# Mutating a minibinder against a bacterial CHC2 zinc finger protein

An arginine stood out from a helix near the target's N terminus, ringed by acidic side chains from the starting binder. The target was a bacterial zinc finger CHC2-type domain-containing protein, and the binder a 94-residue helical minibinder.

Target sequence: MSGTLSKQHLRELRNRIEIIPLIADVLEIITKTHDGRFRFMCPQCHDFDTAVNTDTNLARCFRCERNFNPIDMVMTVKRYSFMQAVRFLEPVLHRVVAHTENKDRIHSENHRTYA

Starting binder: NLPPLTEAEREEIMRKYKPAREALNKAFGYMFKGDKAGVKAAIKEFIKKLKETNPKLGEKIKKAADEGYAAGEDIYDILDDVRFLFYDLIERER

Predicted starting complex, target first:
Amino acid sequence: MSGTLSKQHLRELRNRIEIIPLIADVLEIITKTHDGRFRFMCPQCHDFDTAVNTDTNLARCFRCERNFNPIDMVMTVKRYSFMQAVRFLEPVLHRVVAHTENKDRIHSENHRTYA
Amino acid sequence: NLPPLTEAEREEIMRKYKPAREALNKAFGYMFKGDKAGVKAAIKEFIKKLKETNPKLGEKIKKAADEGYAAGEDIYDILDDVRFLFYDLIERER
């Protein structure tokens, strides 16, 4: 693991990259909303019998019985190796971290202003 | 450093490790449901299947999992760590 990745970095990739925007916006997988439930086209079997659990940041295809974290999703969609998928997700993580830091600054200033 | 696996090489690796990969996916199925005890049991099954296929890799994965348990790490993080190590190791062996 020397020189490129730590356990903590991999955990950030898995946890901080929300799987719904990854599916819909980054990977541009075909999605639909049915009765308020997010559905995506399974990248393996193309079926829509799918769901996301935002508490665990996982997607599942019930037809294939496959589960996808953000890294799995990239590996399957792009046909990347694990390390290729990690490299793909690094700039995505960087954008998420930068956005979060900006939101925290604005939120903190707003609280002080109205207090 | 290593050239990318060919399609045929990847298919052979996927077939060779199919029992281990199925146990690993089952662990993520338990995670999807929020069942931490199921995740832990399925990691055990993954290591068992992996040792049956490749004892050296199975011992490396077991060591990594045991280190996480001893450190009190979250079971979901341990699962992801062993998955990373598994894919890294099987891609290096061929």
């Amino acid at each position: 693991m020397s020189g490129t990745l730590s356990k903590q970095h991999l955990r950030e990739l898995r946890n901080r990259i929300e799987i719904i925007p990854l599916i819909a916006d980054v990977l541009e997988i075909i999605t639909k909303t049915h009765d308020g439930r997010f559905r995506f086209m399974c990248p393996q079997c193309h079926d829509f019998d799918t769901a996301v659990n935002t508490d665990t940041n996982l997607a599942r295809c019930f037809r294939c019985e496959r589960n996808f974290n953000p890294i799995d999703m990239v590996m399957t969609v792009k046909r990347y190796s694990f390390m290729q998928a990690v490299r793909f997700l690094e700039p995505v993580l960087h954008r998420v971290v930068a956005h979060t830091e900006n939101k925290d600054r604005i939120h903190s200033e707003n609280h002080r202003t109205y207090a | 450093n290593l050239p990318p696996l060919t399609e045929a090489e990847r298919e052979e690796i996927m077939r060779k490790y199919k029992p281990a990969r199925e146990a690993l996916n089952k662990a993520f199925g338990y995670m999807f449901k929020g069942d931490k005890a199921g995740v832990k049991a399925a990691i055990k099954e993954f290591i068992k299947k992996l040792k049956e296929t490749n004892p050296k890799l199975g011992e490396k994965i077991k060591k990594a999992a045991d280190e996480g348990y001893a450190a009190g790490e979250d079971i979901y993080d341990i699962l992801d760590d062993v998955r990373f190590l598994f894919y890294d190791l099987i891609e290096r062996e061929r």

That arginine, R11, formed salt bridges with the binder's E73, in a loop, and D77 and D81, on helix 4. Further along helix 4, the binder's F84 and Y87 met a hydrophobic patch around target F82. Binder helix 1 presented N25, F28, M31 and F32 to the target's strands.

All structures and effects here were computed by structure prediction, not measured. Each mutant was built on the best design so far, called the reference, and compared with it.

## F28Q and F32P

The F28Q and F32P mutant was predicted to rank below the reference. Binder F28 had rested against target L58 and N67, while F32 spread across A51, V52, N53, L58, A59, R60 and F62 and made a backbone hydrogen bond to N53. The mutant could not be placed reliably. Losing both rings probably mattered, and proline also disrupts helices.

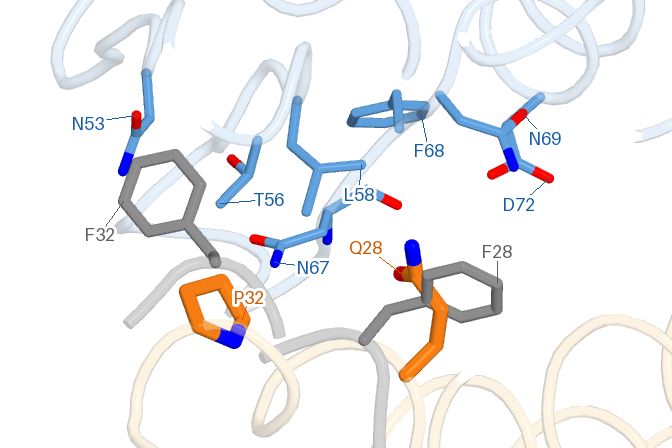
Binder F28Q and F32P near target N53, L58 and N67, with old side chains gray, new ones orange and target residues blue. The close-ups each come from a single predicted structure, whose polar contacts are dashed; the text follows the consensus of the predictions, so the two can differ.

## E7D and F32K

With E7D and F32K in place, predicted binding fell sharply. Binder E7, on helix 1, had made no lasting contact, so suspicion fell on position 32, where lysine brought a positive charge toward target R60. The binding pose was uncertain, leaving this an inference.

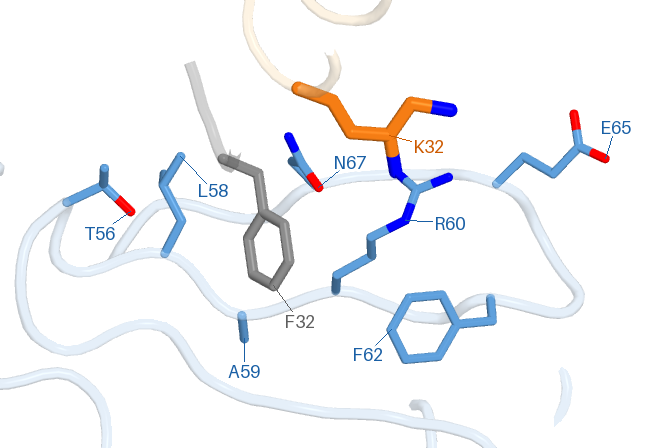
Binder F32K near target L58, R60 and F62.

## F32E and F84R

Following F32E and F84R, the modelled complex was much less stable. Binder F84 had nestled among target L5, L10 and F82, so both mutations put charges on largely nonpolar surfaces. No dependable arrangement emerged, and either could have been responsible.

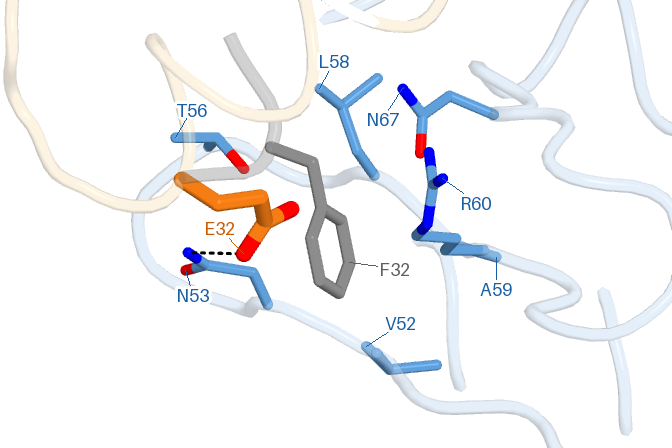
Binder F32E near target V52, L58 and R60.

## F32L and E73R

In the F32L and E73R mutant, predicted recognition of the target was far poorer than in the reference, with no trustworthy pose. Leucine kept binder position 32 hydrophobic, though smaller. E73R, however, turned a salt-bridge partner of target R11 into a like charge, so leucine could not be judged separately.

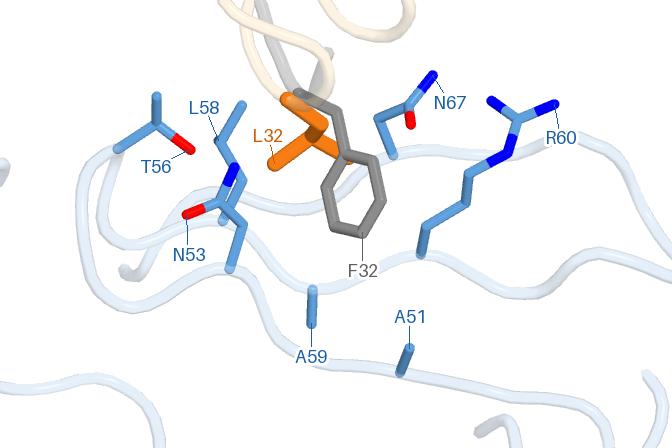
Binder F32L near target A51, L58 and R60, overlaid on the reference pose.

## D81Y and E91Y

The computed verdict on D81Y with E91Y was improved binding, and this mutant became the reference. Binder Y81 still lay against target K7 but gave up the aspartate's salt bridge to R11. Binder E91 had grazed target S81 and F82, whereas Y91 made no lasting contact. Elsewhere, binder E73 lost its bridge to R11, and binder R83 gained a hydrogen bond to target N69. Tyrosine may have suited the aliphatic stem of K7, though the pair left credit unassigned.

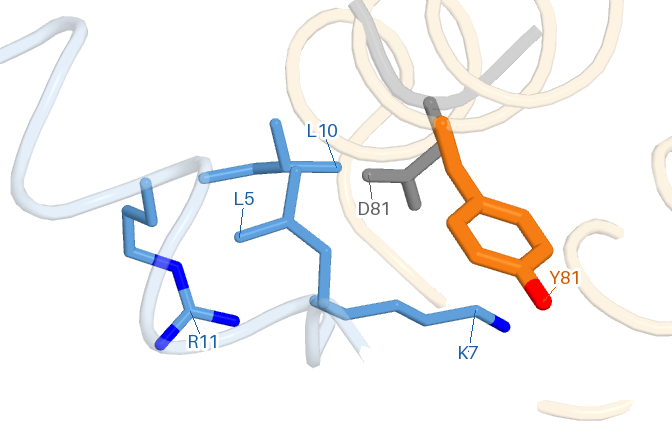
Binder D81Y near target K7, L10 and R11.

## M31D and F32N

If tested, M31D with F32N was expected to come out far behind the reference. Binder M31 had touched target R14, T56 and L58, beside the broad footprint of F32. The mutant's position was unresolved. Two short polar side chains probably covered this surface poorly, and both are weak helix formers.

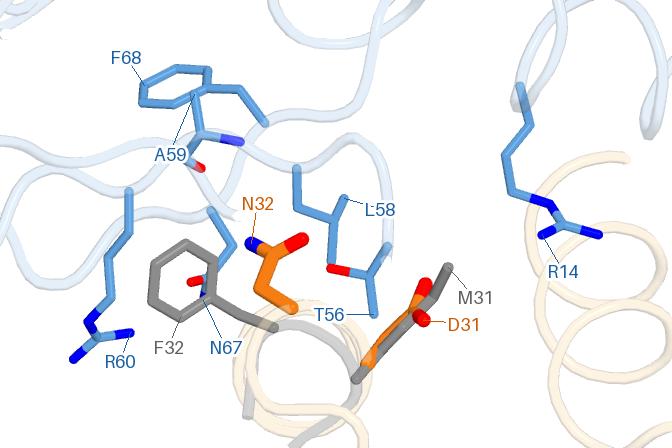
Binder M31D and F32N near target R14, T56 and L58, overlaid on the reference pose.

## E73R

Prediction placed E73R alone far below the reference. Binder E73 now lay against target K7 and formed a salt bridge with it, while the arginine mutant had no reliable pose. Repulsion from this basic helix was the likely cause. The mutation could therefore have accounted for the earlier loss alongside F32L.

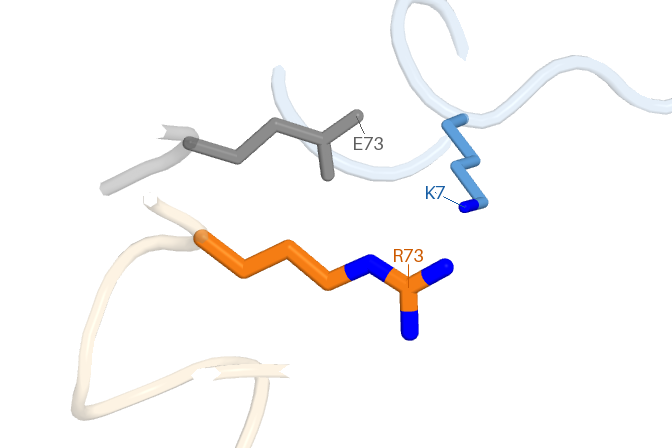
Binder E73R beside target K7.

## F28R and G29L

With F28R and G29L in place, modelled binding fell. Binder R28 made a backbone hydrogen bond to target N67, where the ring had rested, and L29 leaned on target R60, which glycine had only brushed. But the binder shifted. Its F32 gained a backbone bond to target T56, while its N25 lost backbone-mediated bonds to E65 and N67. The added bulk may have pushed helix 1 out of register.

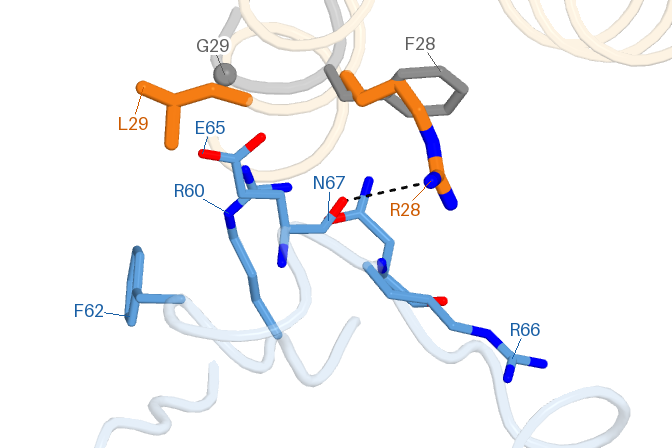
Binder F28R and G29L near target R60, E65 and N67, with the reference binder overlaid on the new pose.

## I78V

Following I78V, the complex was predicted to be more stable, and the mutation was carried forward. Neither side chain at this helix 4 position held a contact with the target. Binder N25 gained contact with target R66, and binder D77 stopped resting against R11. These small changes did not clearly explain the gain.

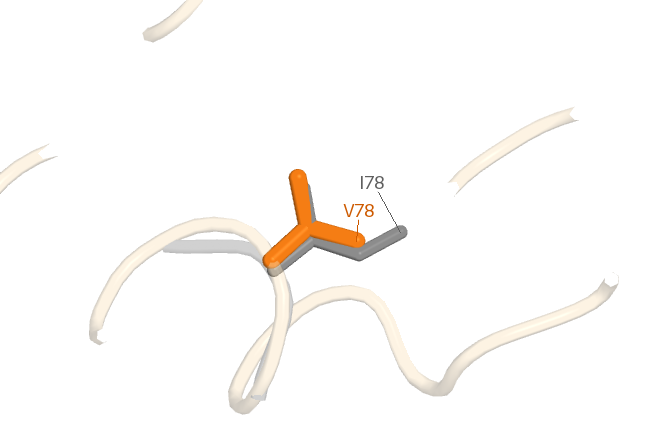
Binder I78V, with no target residue close enough to draw.

## N25L and F84I

In the N25L and F84I mutant, computed recognition was much poorer than in the reference. Binder N25 had hydrogen-bonded to target E65 and N67, but leucine only skimmed E65. Binder I84 lost the ring's contacts with target L5, L10 and F82. The pose shifted and, despite new backbone bonds from helix 1, binder D80 lost its salt bridge to target R14. Hydrophobicity alone seemed no substitute for hydrogen bonding or reach.

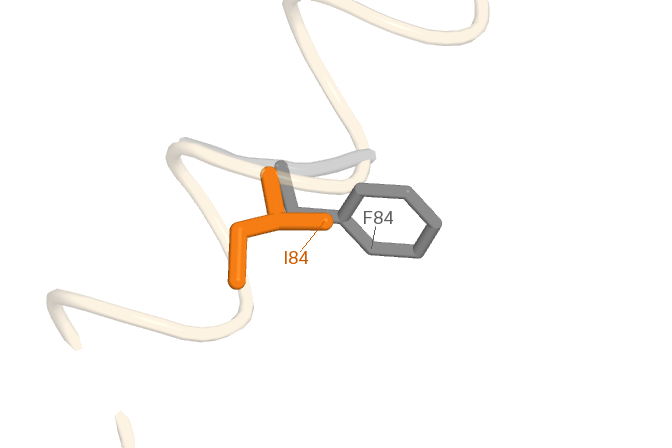
Binder F84I, with the reference binder overlaid on the new pose and no target residue close enough to draw.

## K33F

For K33F, the predicted verdict was better binding, making it the new reference. Binder K33, on helix 1, had made no lasting contact, whereas phenylalanine settled against target R60. Aromatic rings stack well with arginine, and removing a nearby positive charge may also have helped.

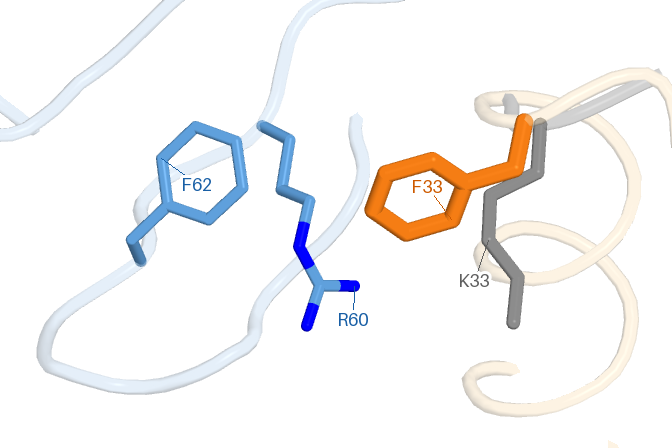
Binder K33F beside target R60 and F62.

## Y81D

In a test, Y81D was expected to finish far behind the reference. The restored binder aspartate kept the contact with target K7 and added salt bridges to K7 and R11. Binder E73 regained its bridge to R11 but no longer lay against K7, and binder R83 lost its hydrogen bond to target N69. Tyrosine was thus favored in this background, and the extra salt bridges did not translate into a predicted gain.

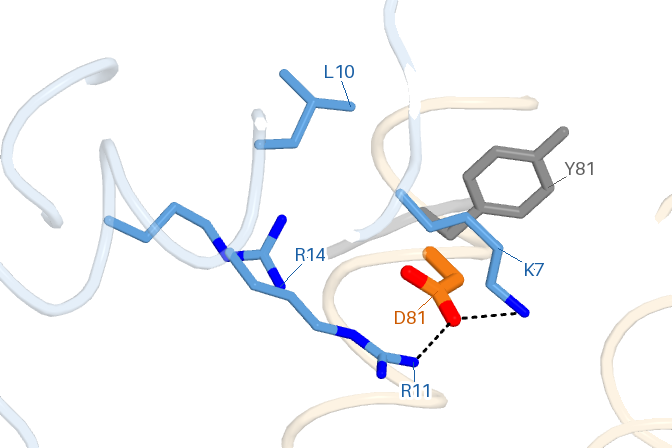
Binder Y81D near target K7, R11 and R14.

## M31Q and Y91E

Modelling put M31Q with Y91E above the reference, and both were kept. Methionine had rested on target T56 and L58. Binder Q31 retained the L58 contact and made a backbone hydrogen bond to T56. The restored binder E91 lightly touched target S81 and F82, where tyrosine had held no contact. Glutamine plausibly suited a partly polar edge, but either mutation could have supplied the gain.

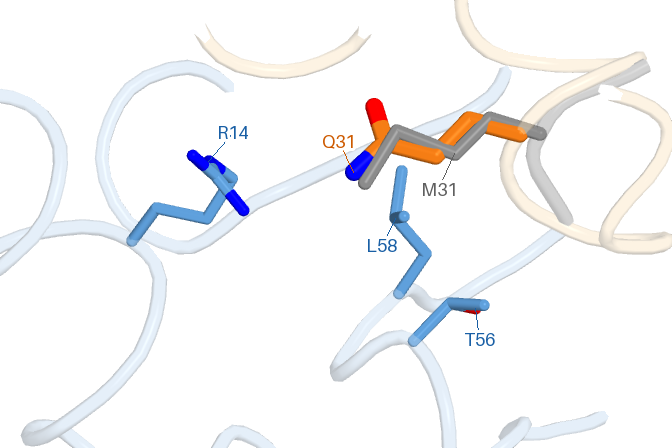
Binder M31Q near target R14, T56 and L58.

## R15K

With R15K in place, predicted binding stayed about level, and the reference was retained. This helix 1 position of the binder did not engage the target with either side chain, and the swap preserved its charge.

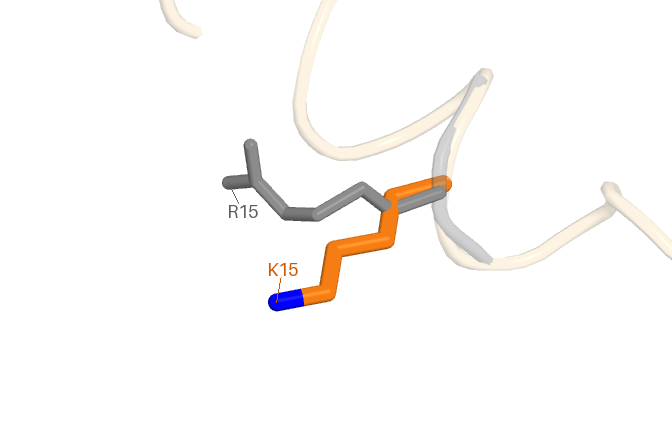
Binder R15K, with no target residue close enough to draw.

## Y81D and R83S

Following Y81D and R83S, the modelled complex was more stable, and the pair entered the reference. Binder D81 again bridged target K7 and R11. Serine, on binder helix 4, gave up all of arginine's contacts with target N69, D72 and F82. Elsewhere, binder R10 reached target Y80, and binder Q31 traded its backbone bond to T56 for a hydrogen bond to target R14, as binder D77 lost its bridge there.

Y81D alone had fared far worse, so its effect appeared to depend on context. Shortening residue 83 may have let helix 4 settle differently, but R83S was never tried alone, and positions 31 and 91 had also changed in the meantime.

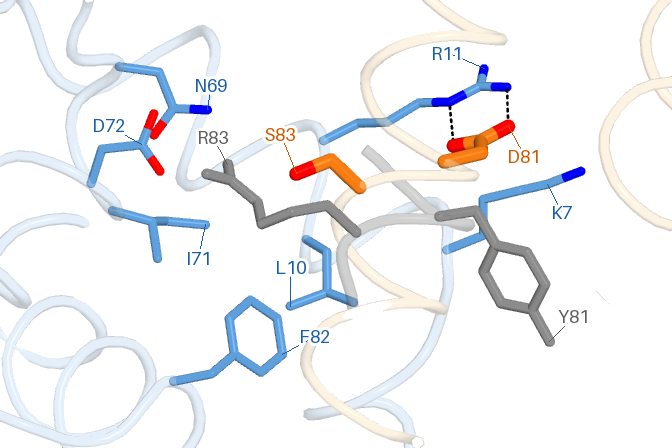
Binder Y81D and R83S near target K7, R11, N69 and D72.

## R10W and F32K

In the R10W and F32K mutant, predicted recognition was far poorer than in the reference. Binder R10, on helix 1, had lain along target R79, Y80 and S81, hydrogen-bonding to the R79 backbone despite their like charges. Binder F32 had still covered the strands. With both replaced, no credible pose remained, and their separate costs were unknown.

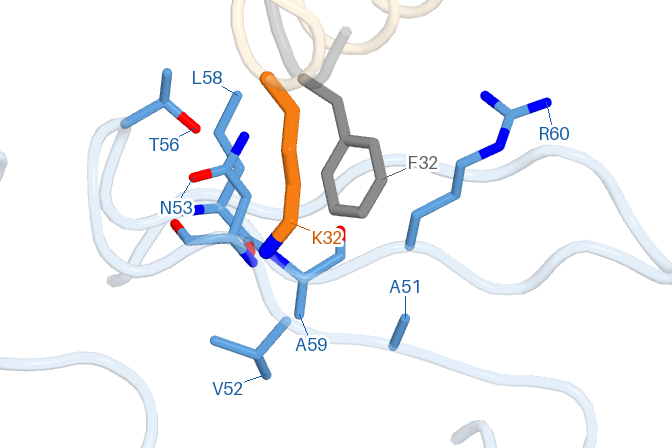
Binder F32K near target A51, L58 and R60, overlaid on the reference pose.

## What the target wants from a binder

The best design carried M31Q, K33F, I78V and R83S, with D81 and E91 back as they began. It was predicted to bind far better than the start, with a confidently modelled interface.

Final binder: NLPPLTEAEREEIMRKYKPAREALNKAFGYQFFGDKAGVKAAIKEFIKKLKETNPKLGEKIKKAADEGYAAGEDIYDVLDDVSFLFYDLIERER

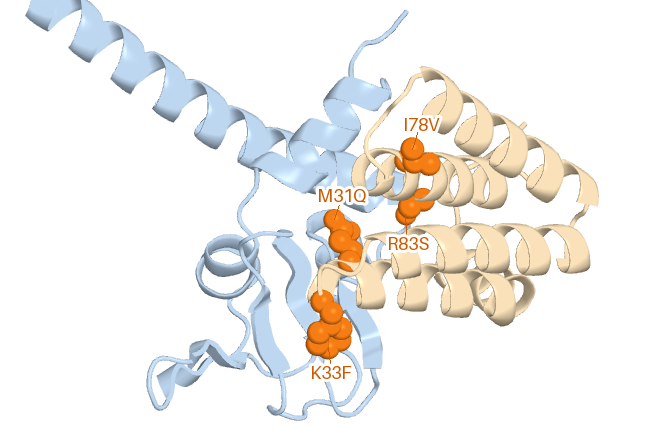
The final complex, with the target pale blue, the binder pale orange and side chains that differ from the start as orange spheres.

On the target's strands, the predictions favored aromatic rings: binder F32 across the surface around L58, and F33 against R60 and F62. Every mutant lacking F32 fared worse, although each carried a second mutation. Alongside, binder N25 supplied hydrogen bonds to target E65 and N67, and Q31 to R14.

Opposite target K7, R11 and R14, the models favored acidic residues at binder positions 73, 77 and 80. Position 81 took aspartate in the design with S83, but preferred tyrosine in an earlier one with R83. Binder F84 and Y87 covered the hydrophobic patch around target F82, with E91 hydrogen-bonding to the backbone of F82 and M83. Binder E7, R10 and E11 engaged the target's R79 loop.

The predictions argued against a positive charge at binder position 73 and, less cleanly, against replacing N25, F32 or F84 or crowding positions 28 and 29. Extra salt bridges alone did not guarantee a better predicted binder.